How does a binder grip a surface where charged helix side chains sit beside oily ones and a strand leaves its backbone exposed? That is the problem this site on a DUF4406 domain-containing protein poses for a nanobody. Nothing here is measured: every structure and every effect on binding is a model's prediction.

Target: MKKLFISQQMRGRTNDEILTERRQAVQDVQRMIGEEVEPLNTFFTDYDGKPLEFLGKSIMMMAQADVVYFCKGWEDARGCRVERSAAENYDVKMVVSA

Starting nanobody: QVQLVESGGGLVQAGGSLRLSCAASGYTSSIGIMGWFRQAPGKEREGVAAMNLVRGLTLYADSVKGRFTISRDKGKNTVYLQMDSLKPEDTATYYCAAVTGDAPWSEANQWGQGTQVTVSS

The predicted pose of the binder on its target:
């Protein structure tokens, strides 16, 4: 089973909105790559730590991924933009929302 | 049934560009994903670029990322492959392909006849 990293905007959104978007991302990626995927658990950030520390944890999770998905609206989130740059510069396979 | 017709192949110098077109006709409302495969002589067919027409998602082979761009005409059943910075290794027959229904891209079941792209050094 392939590992999927999902990059999505969190600010200003409910848990249901985030989880619904994650479920859709899994379906979309599976259809595009033709293999079952398991999303890496990046949703429940349980620390009030600094944003940069959280971003560092996200990038460590991305290093385990076989494919990365950038949800619609990723351009508006600073963390997603950094994650996108990392994926592009380290040649991680991506499914990209237009 | 769906018919796919490719055009735009040809001979080009290394570093040059080509734009392939694929027009779909017939029962086109059933098409969920369209894209391109290629096959060089003596090699297995490989996926090049795909677009999920419903969700607006794209996927590229690593070997073409940053050089090739898949796009579509809004409101039409035509997809394009813009191929820039072409290399001799890109020489192949390029096939338009489509997936009908909810099937994944790996199960593409509609195929064009192919168009030859030759990149000279």

Numbering runs sequentially along each chain, not by an antibody scheme. Each candidate makes one change to the template, the best design so far.

## Candidate 1: Ile33Ser

The binder's Ile33, in CDR1, rests against target Arg31. In the model, does Ile33Ser tighten or loosen the complex?

Result: It loosens the modelled complex, and no reliable pose emerges. Small, polar serine probably cannot cover the hydrocarbon stem of the arginine.

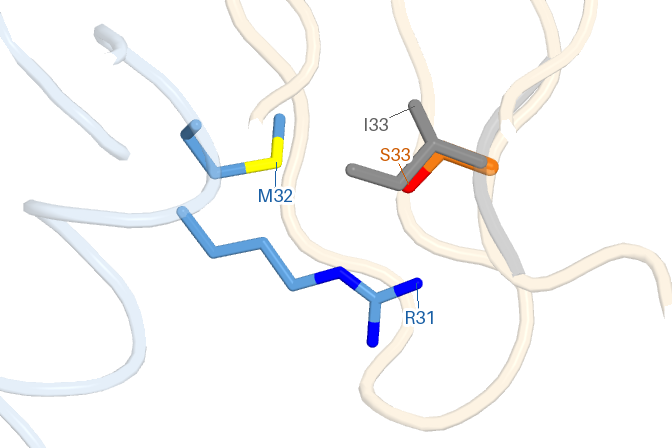
Ile33Ser laid onto the template's pose near target Arg31 and Met32, with the old side chain gray, the new one orange and target residues blue. Here and below, any dashes link polar atoms that lie close in one sampled model; the description keeps to bonds found in a majority of the models.

## Candidate 2: Thr100Ile

Thr100, in the binder's CDR3, has no lasting contact with the target. How does Thr100Ile affect predicted binding strength?

Result: Predicted strength is about the same, so the template stays. Isoleucine also makes no lasting contact, and its extra hydrophobic surface presumably has nothing to cover.

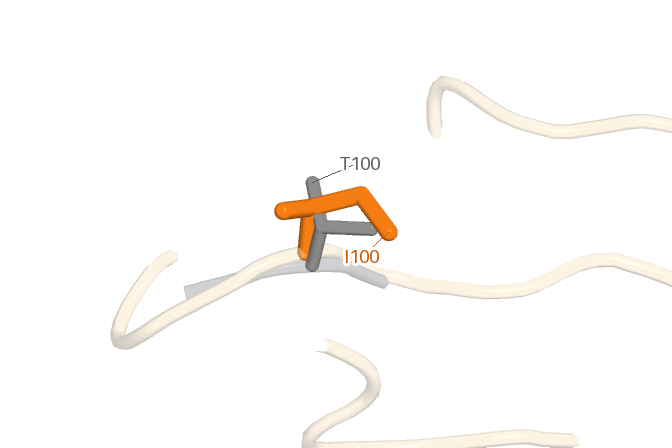
Thr100Ile, with no target residue near enough to draw.

## Candidate 3: Ser106Thr

The binder's Ser106, in CDR3, grazes target Gly34. Would skipping Ser106Thr mean missing a better predicted binder?

Result: Yes, it is predicted to bind better and becomes the template. Threonine lightly touches target Ile33 as well as Gly34. It keeps the hydroxyl and adds a methyl group, which may improve the fit or steady the loop.

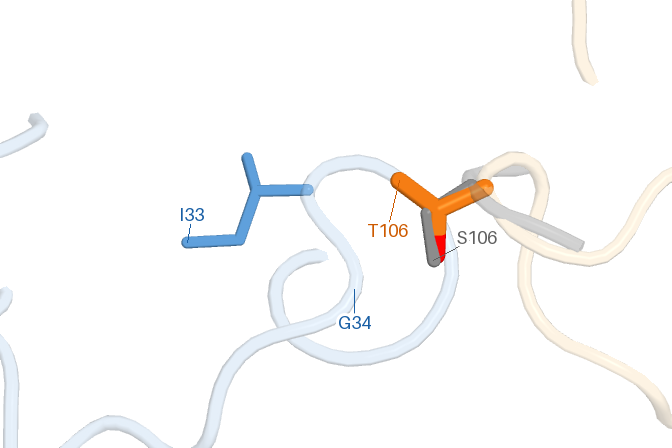
Ser106Thr beside target Ile33 and Gly34.

## Candidate 4: Ile33Leu

The binder's Ile33 still lies against target Arg31. Does Ile33Leu give better predicted affinity than the template has?

Result: No, predicted affinity is about equal, and isoleucine stays. Leucine makes the same contact, suggesting that hydrophobic bulk matters more here than where the side chain branches.

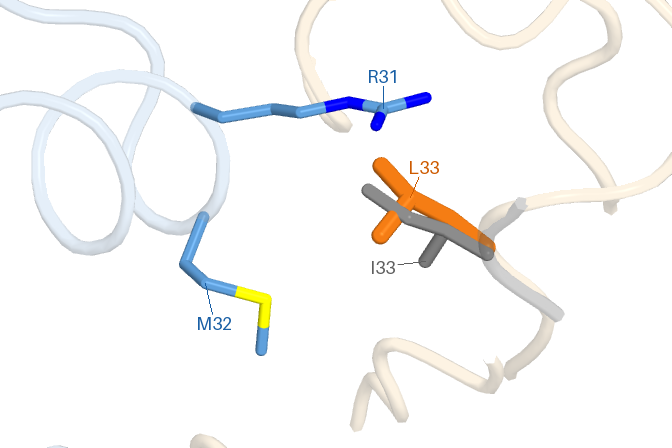
Ile33Leu beside target Arg31 and Met32.

## Candidate 5: Arg55Ser

The binder's Arg55, in CDR2, lies along target Gln24 and Asp28 and forms a salt bridge with the latter. Does Arg55Ser tighten or loosen the modelled complex?

Result: It loosens the modelled complex greatly, leaving the pose uncertain. Serine has neither the charge nor the reach of arginine, so a likely anchor on the target helix is lost.

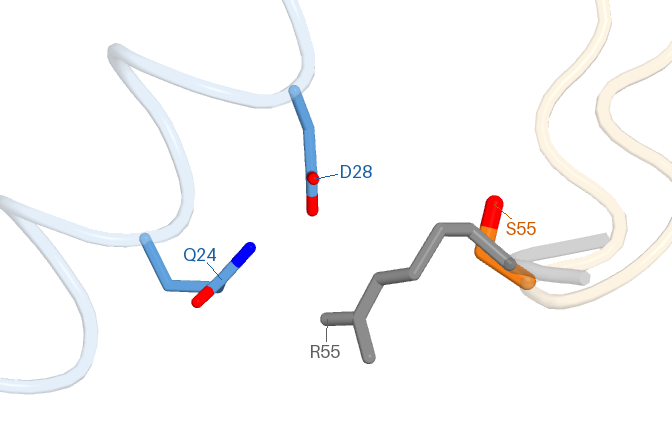
Arg55Ser beside target Gln24 and Asp28.

## Candidate 6: Thr106Ala

The binder's Thr106 brushes target Ile33 and Gly34. What does Thr106Ala do to predicted binding strength?

Result: Predicted strength decreases, and the model finds no dependable pose. Since threonine outdoes both serine and alanine, its branched shape may be what helps, though such light contacts cannot settle this.

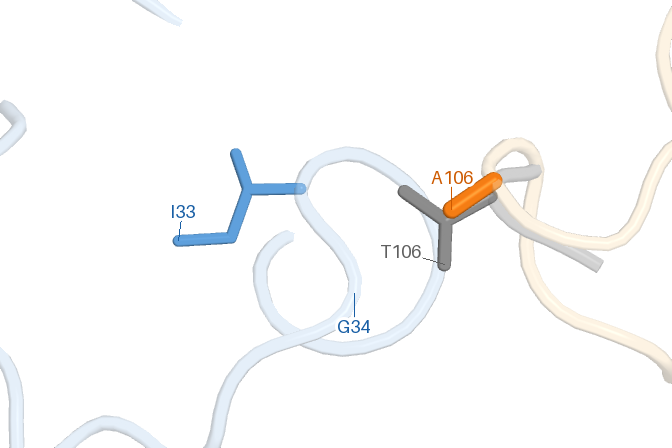
Thr106Ala beside target Ile33 and Gly34.

## Candidate 7: Asn109Leu

Asn109, in the binder's CDR3, does not consistently touch the target. Would skipping Asn109Leu mean missing a better predicted binder?

Result: No, predicted binding declines sharply, with no reliable pose. Target contacts do not explain this. Asparagine may help hold CDR3 in shape through hydrogen bonds that leucine cannot make.

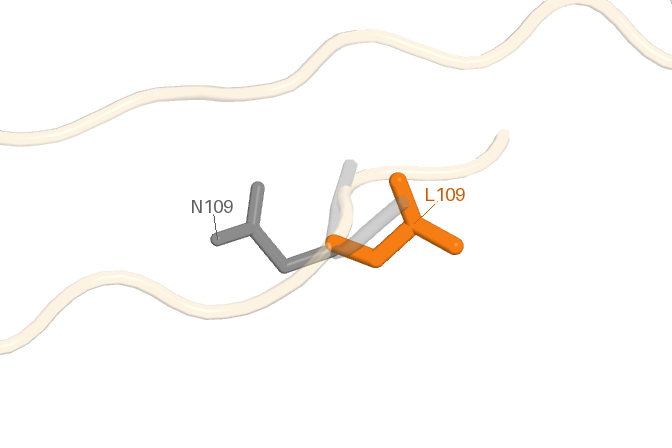
Asn109Leu laid onto the template's pose, with no target residue near enough to draw.

## Candidate 8: Asn52Asp

The binder's Asn52, in CDR2, sits against target Met32. Does Asn52Asp improve on the template's predicted affinity?

Result: No, predicted affinity is poorer. Aspartate trades that contact for a salt bridge with target Arg31. The binder's Leu57 picks up Met32, but its Ala103 loses a backbone hydrogen bond to Arg31. The new ion pair may not repay that loss and the cost of stripping water from a charge.

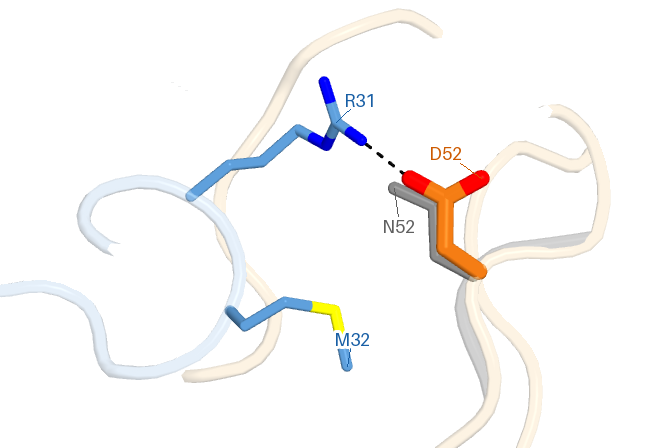
Asn52Asp beside target Arg31 and Met32.

## Candidate 9: Leu57Tyr

The binder's Leu57, in CDR2, nestles against target Asp28, Tyr69 and Val95. In the model, does Leu57Tyr tighten or loosen the complex?

Result: It loosens the modelled complex. Yet tyrosine keeps those neighbours, adds target Val96 and Ser97, and hydrogen-bonds to Tyr69 and the Lys72 backbone. Target Met32 also exchanges the binder's Asn52 for its Ile33. The added contacts do not account for the decline; perhaps the ring fits only with strain.

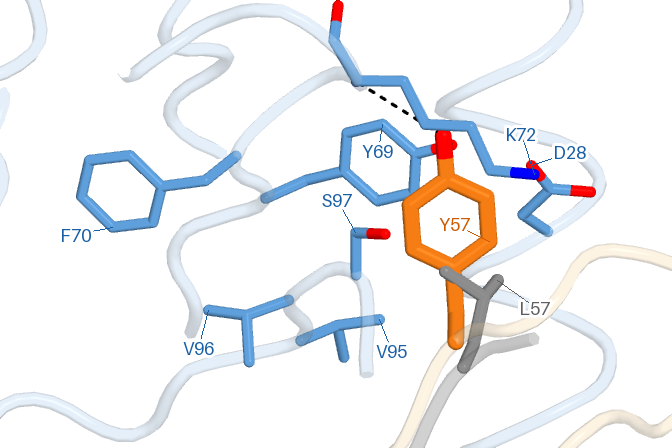
Leu57Tyr among target Asp28, Tyr69, Phe70, Lys72, Val95, Val96 and Ser97.

## Candidate 10: Ala50Pro

Ala50, at the start of the binder's CDR2, only just reaches target Met32. How does Ala50Pro affect predicted binding strength?

Result: Predicted strength increases, and Pro50 joins Thr106 in the template. The proline ring presses against Met32. The binder's Leu59 shifts from Met32 onto target Val67, Met94 and Val95, while its Asn52 leaves Met32 and its Leu57 leaves Asp28. A compact, rigid ring may both fill the gap and seat CDR2 better on the target's hydrophobic strand region.

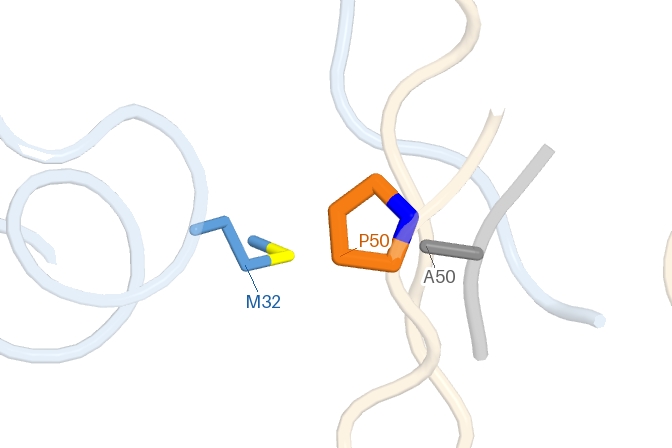
Ala50Pro beside target Met32.

## Candidate 11: Leu57Gly

The binder's Leu57 now rests on target Tyr69 and Val95. Would skipping Leu57Gly mean missing a better predicted binder?

Result: No, predicted binding declines steeply. Glycine merely skims target Met32, Val95, Val96 and Ala98, and the binder's Thr58 and Leu59 lose hold of target Ala98 and Val67, respectively. With tyrosine also poorer, this spot seems to suit a medium-sized hydrophobic side chain.

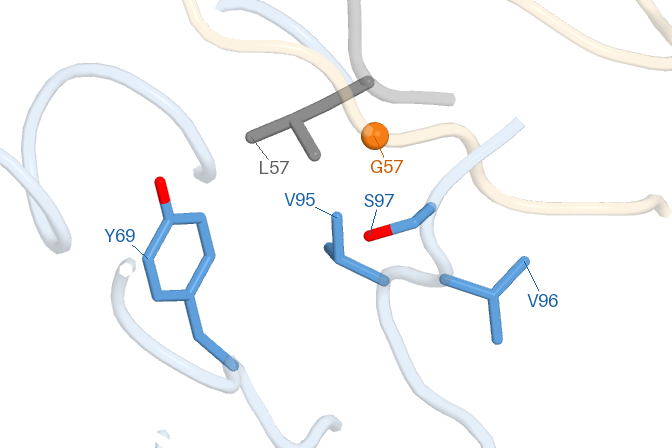
Leu57Gly among target Tyr69, Val95, Val96 and Ser97.

## Candidate 12: Pro50Val

The binder's Pro50 sits against target Met32. Does Pro50Val offer better predicted affinity than the template?

Result: No, predicted affinity is poorer. Valine hardly reaches Met32. The binder's Asn52 and Leu57 regain their earlier contacts, and its Thr58 gains a hydrogen bond to the target's Val96 backbone. However, binder Leu59 leaves Val67 and Met94, and binder Tyr60 leaves Val96. This partial reversal suggests that proline's shape matters more than its size.

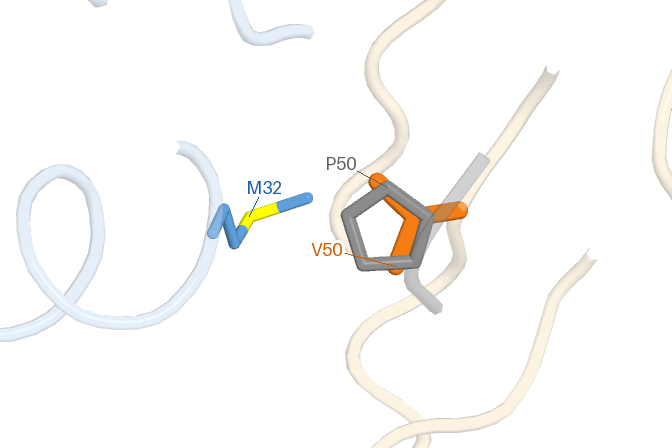
Pro50Val beside target Met32.

## Candidate 13: Pro50Phe

The template keeps Pro50 in contact with target Met32. Does Pro50Phe tighten or loosen the modelled complex?

Result: It loosens the modelled complex severely, and no convincing pose is found. Phenylalanine is probably too large for this space, and it also gives up proline's backbone constraint.

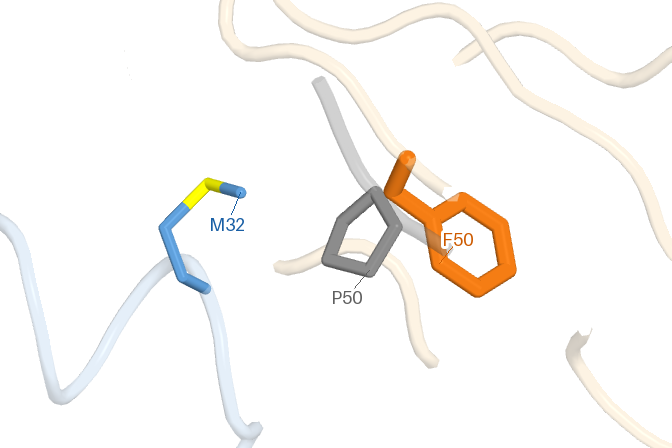
Pro50Phe beside target Met32.

## Candidate 14: Ile33Phe

The binder's Ile33 leans on target Arg31. What does Ile33Phe do to predicted binding strength?

Result: Predicted strength increases, and Phe33 enters the template. The ring covers both Arg31 and Met32, and the binder's Leu57 regains target Asp28. Aromatic faces pair well with arginine and methionine, which could explain why phenylalanine surpasses isoleucine where leucine ties and serine falls short.

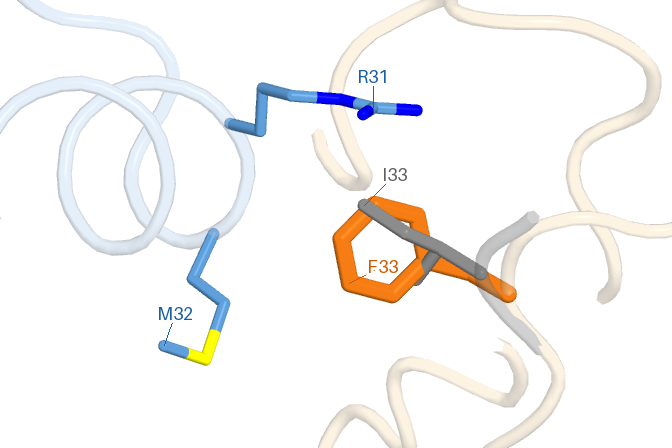
Ile33Phe beside target Arg31 and Met32.

## Candidate 15: Asn52Asp

With Pro50 and Phe33 in place, the binder's Asn52 has no persistent target contact. Would skipping Asn52Asp now mean missing a better predicted binder?

Result: No, it is predicted to bind about the same, so asparagine stays. Aspartate again pairs with target Arg31 but also lies near the negatively charged Asp28, so attraction and repulsion may cancel. Unlike before, asparagine has no Met32 contact to give up, which may explain the milder outcome.

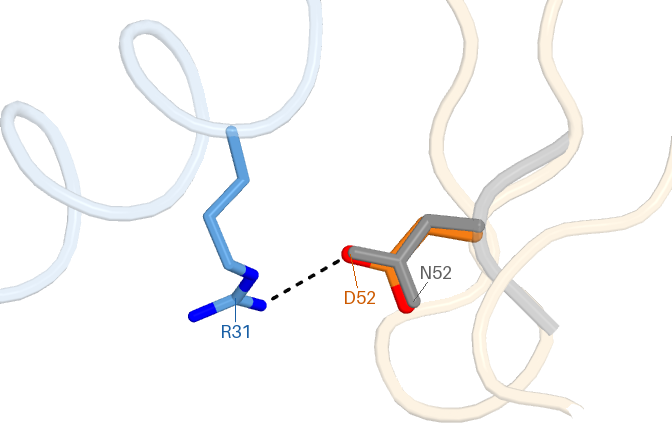
Asn52Asp beside target Arg31.

## Candidate 16: Glu107Gln

Glu107, in the binder's CDR3, stays largely clear of the target. Does Glu107Gln give better predicted affinity than the template has?

Result: No, predicted affinity is about equal, and glutamate stays. Glutamine finds no regular partner either, so this charge appears to matter little.

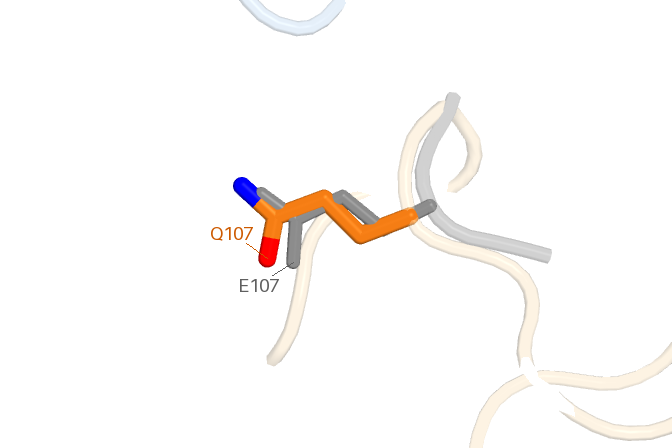
Glu107Gln, with no target residue near enough to draw.

## What the predictions favor

The best design is candidate 14, which carries Ser106Thr, Ala50Pro and Ile33Phe. It is predicted to bind far better than the starting nanobody, and its interface is modelled with confidence.

Final nanobody: QVQLVESGGGLVQAGGSLRLSCAASGYTSSIGFMGWFRQAPGKEREGVAPMNLVRGLTLYADSVKGRFTISRDKGKNTVYLQMDSLKPEDTATYYCAAVTGDAPWTEANQWGQGTQVTVSS

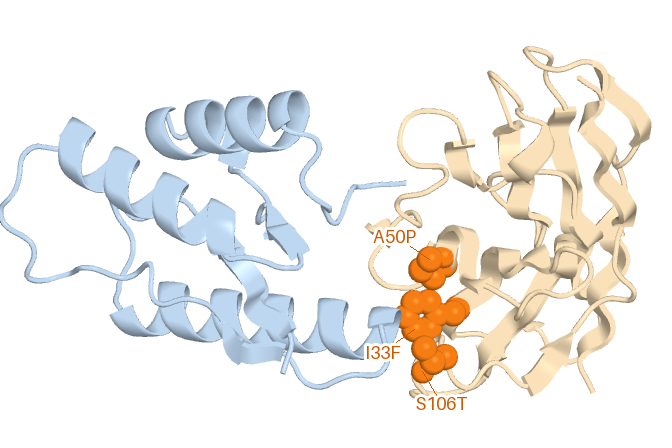
The whole final complex, with the target pale blue, the binder pale orange and the side chains that differ from the start as orange spheres.

On the target's helix, the predictions favor covering Arg31 and Met32 with an aromatic ring at binder position 33 and a compact proline at 50. The binder's Pro104 and Trp105 add packing there, and the backbones of its Asp102 and Trp105 hydrogen-bond to Arg31. A long, positive side chain at 55 suits target Asp28, and threonine at 106 suits the edge by target Gly34.

Along the target's final stretch, binder Gly56 and Thr58 pair backbone to backbone with Ala98 and Val96, while leucines at 57 and 59 cover the hydrophobic surface around Val95. The binder's framework contributes too: Tyr60 rests on target Val96, and Asp62 forms a salt bridge with target Lys93. Of these positions, only 57 was varied.

The predictions disfavor serine at binder positions 33 and 55, alanine at 106, valine or phenylalanine at 50, and glycine or tyrosine at 57. Aspartate at 52 brings no predicted gain despite its salt bridge, and Asn109 is best kept even though it lacks a steady target contact.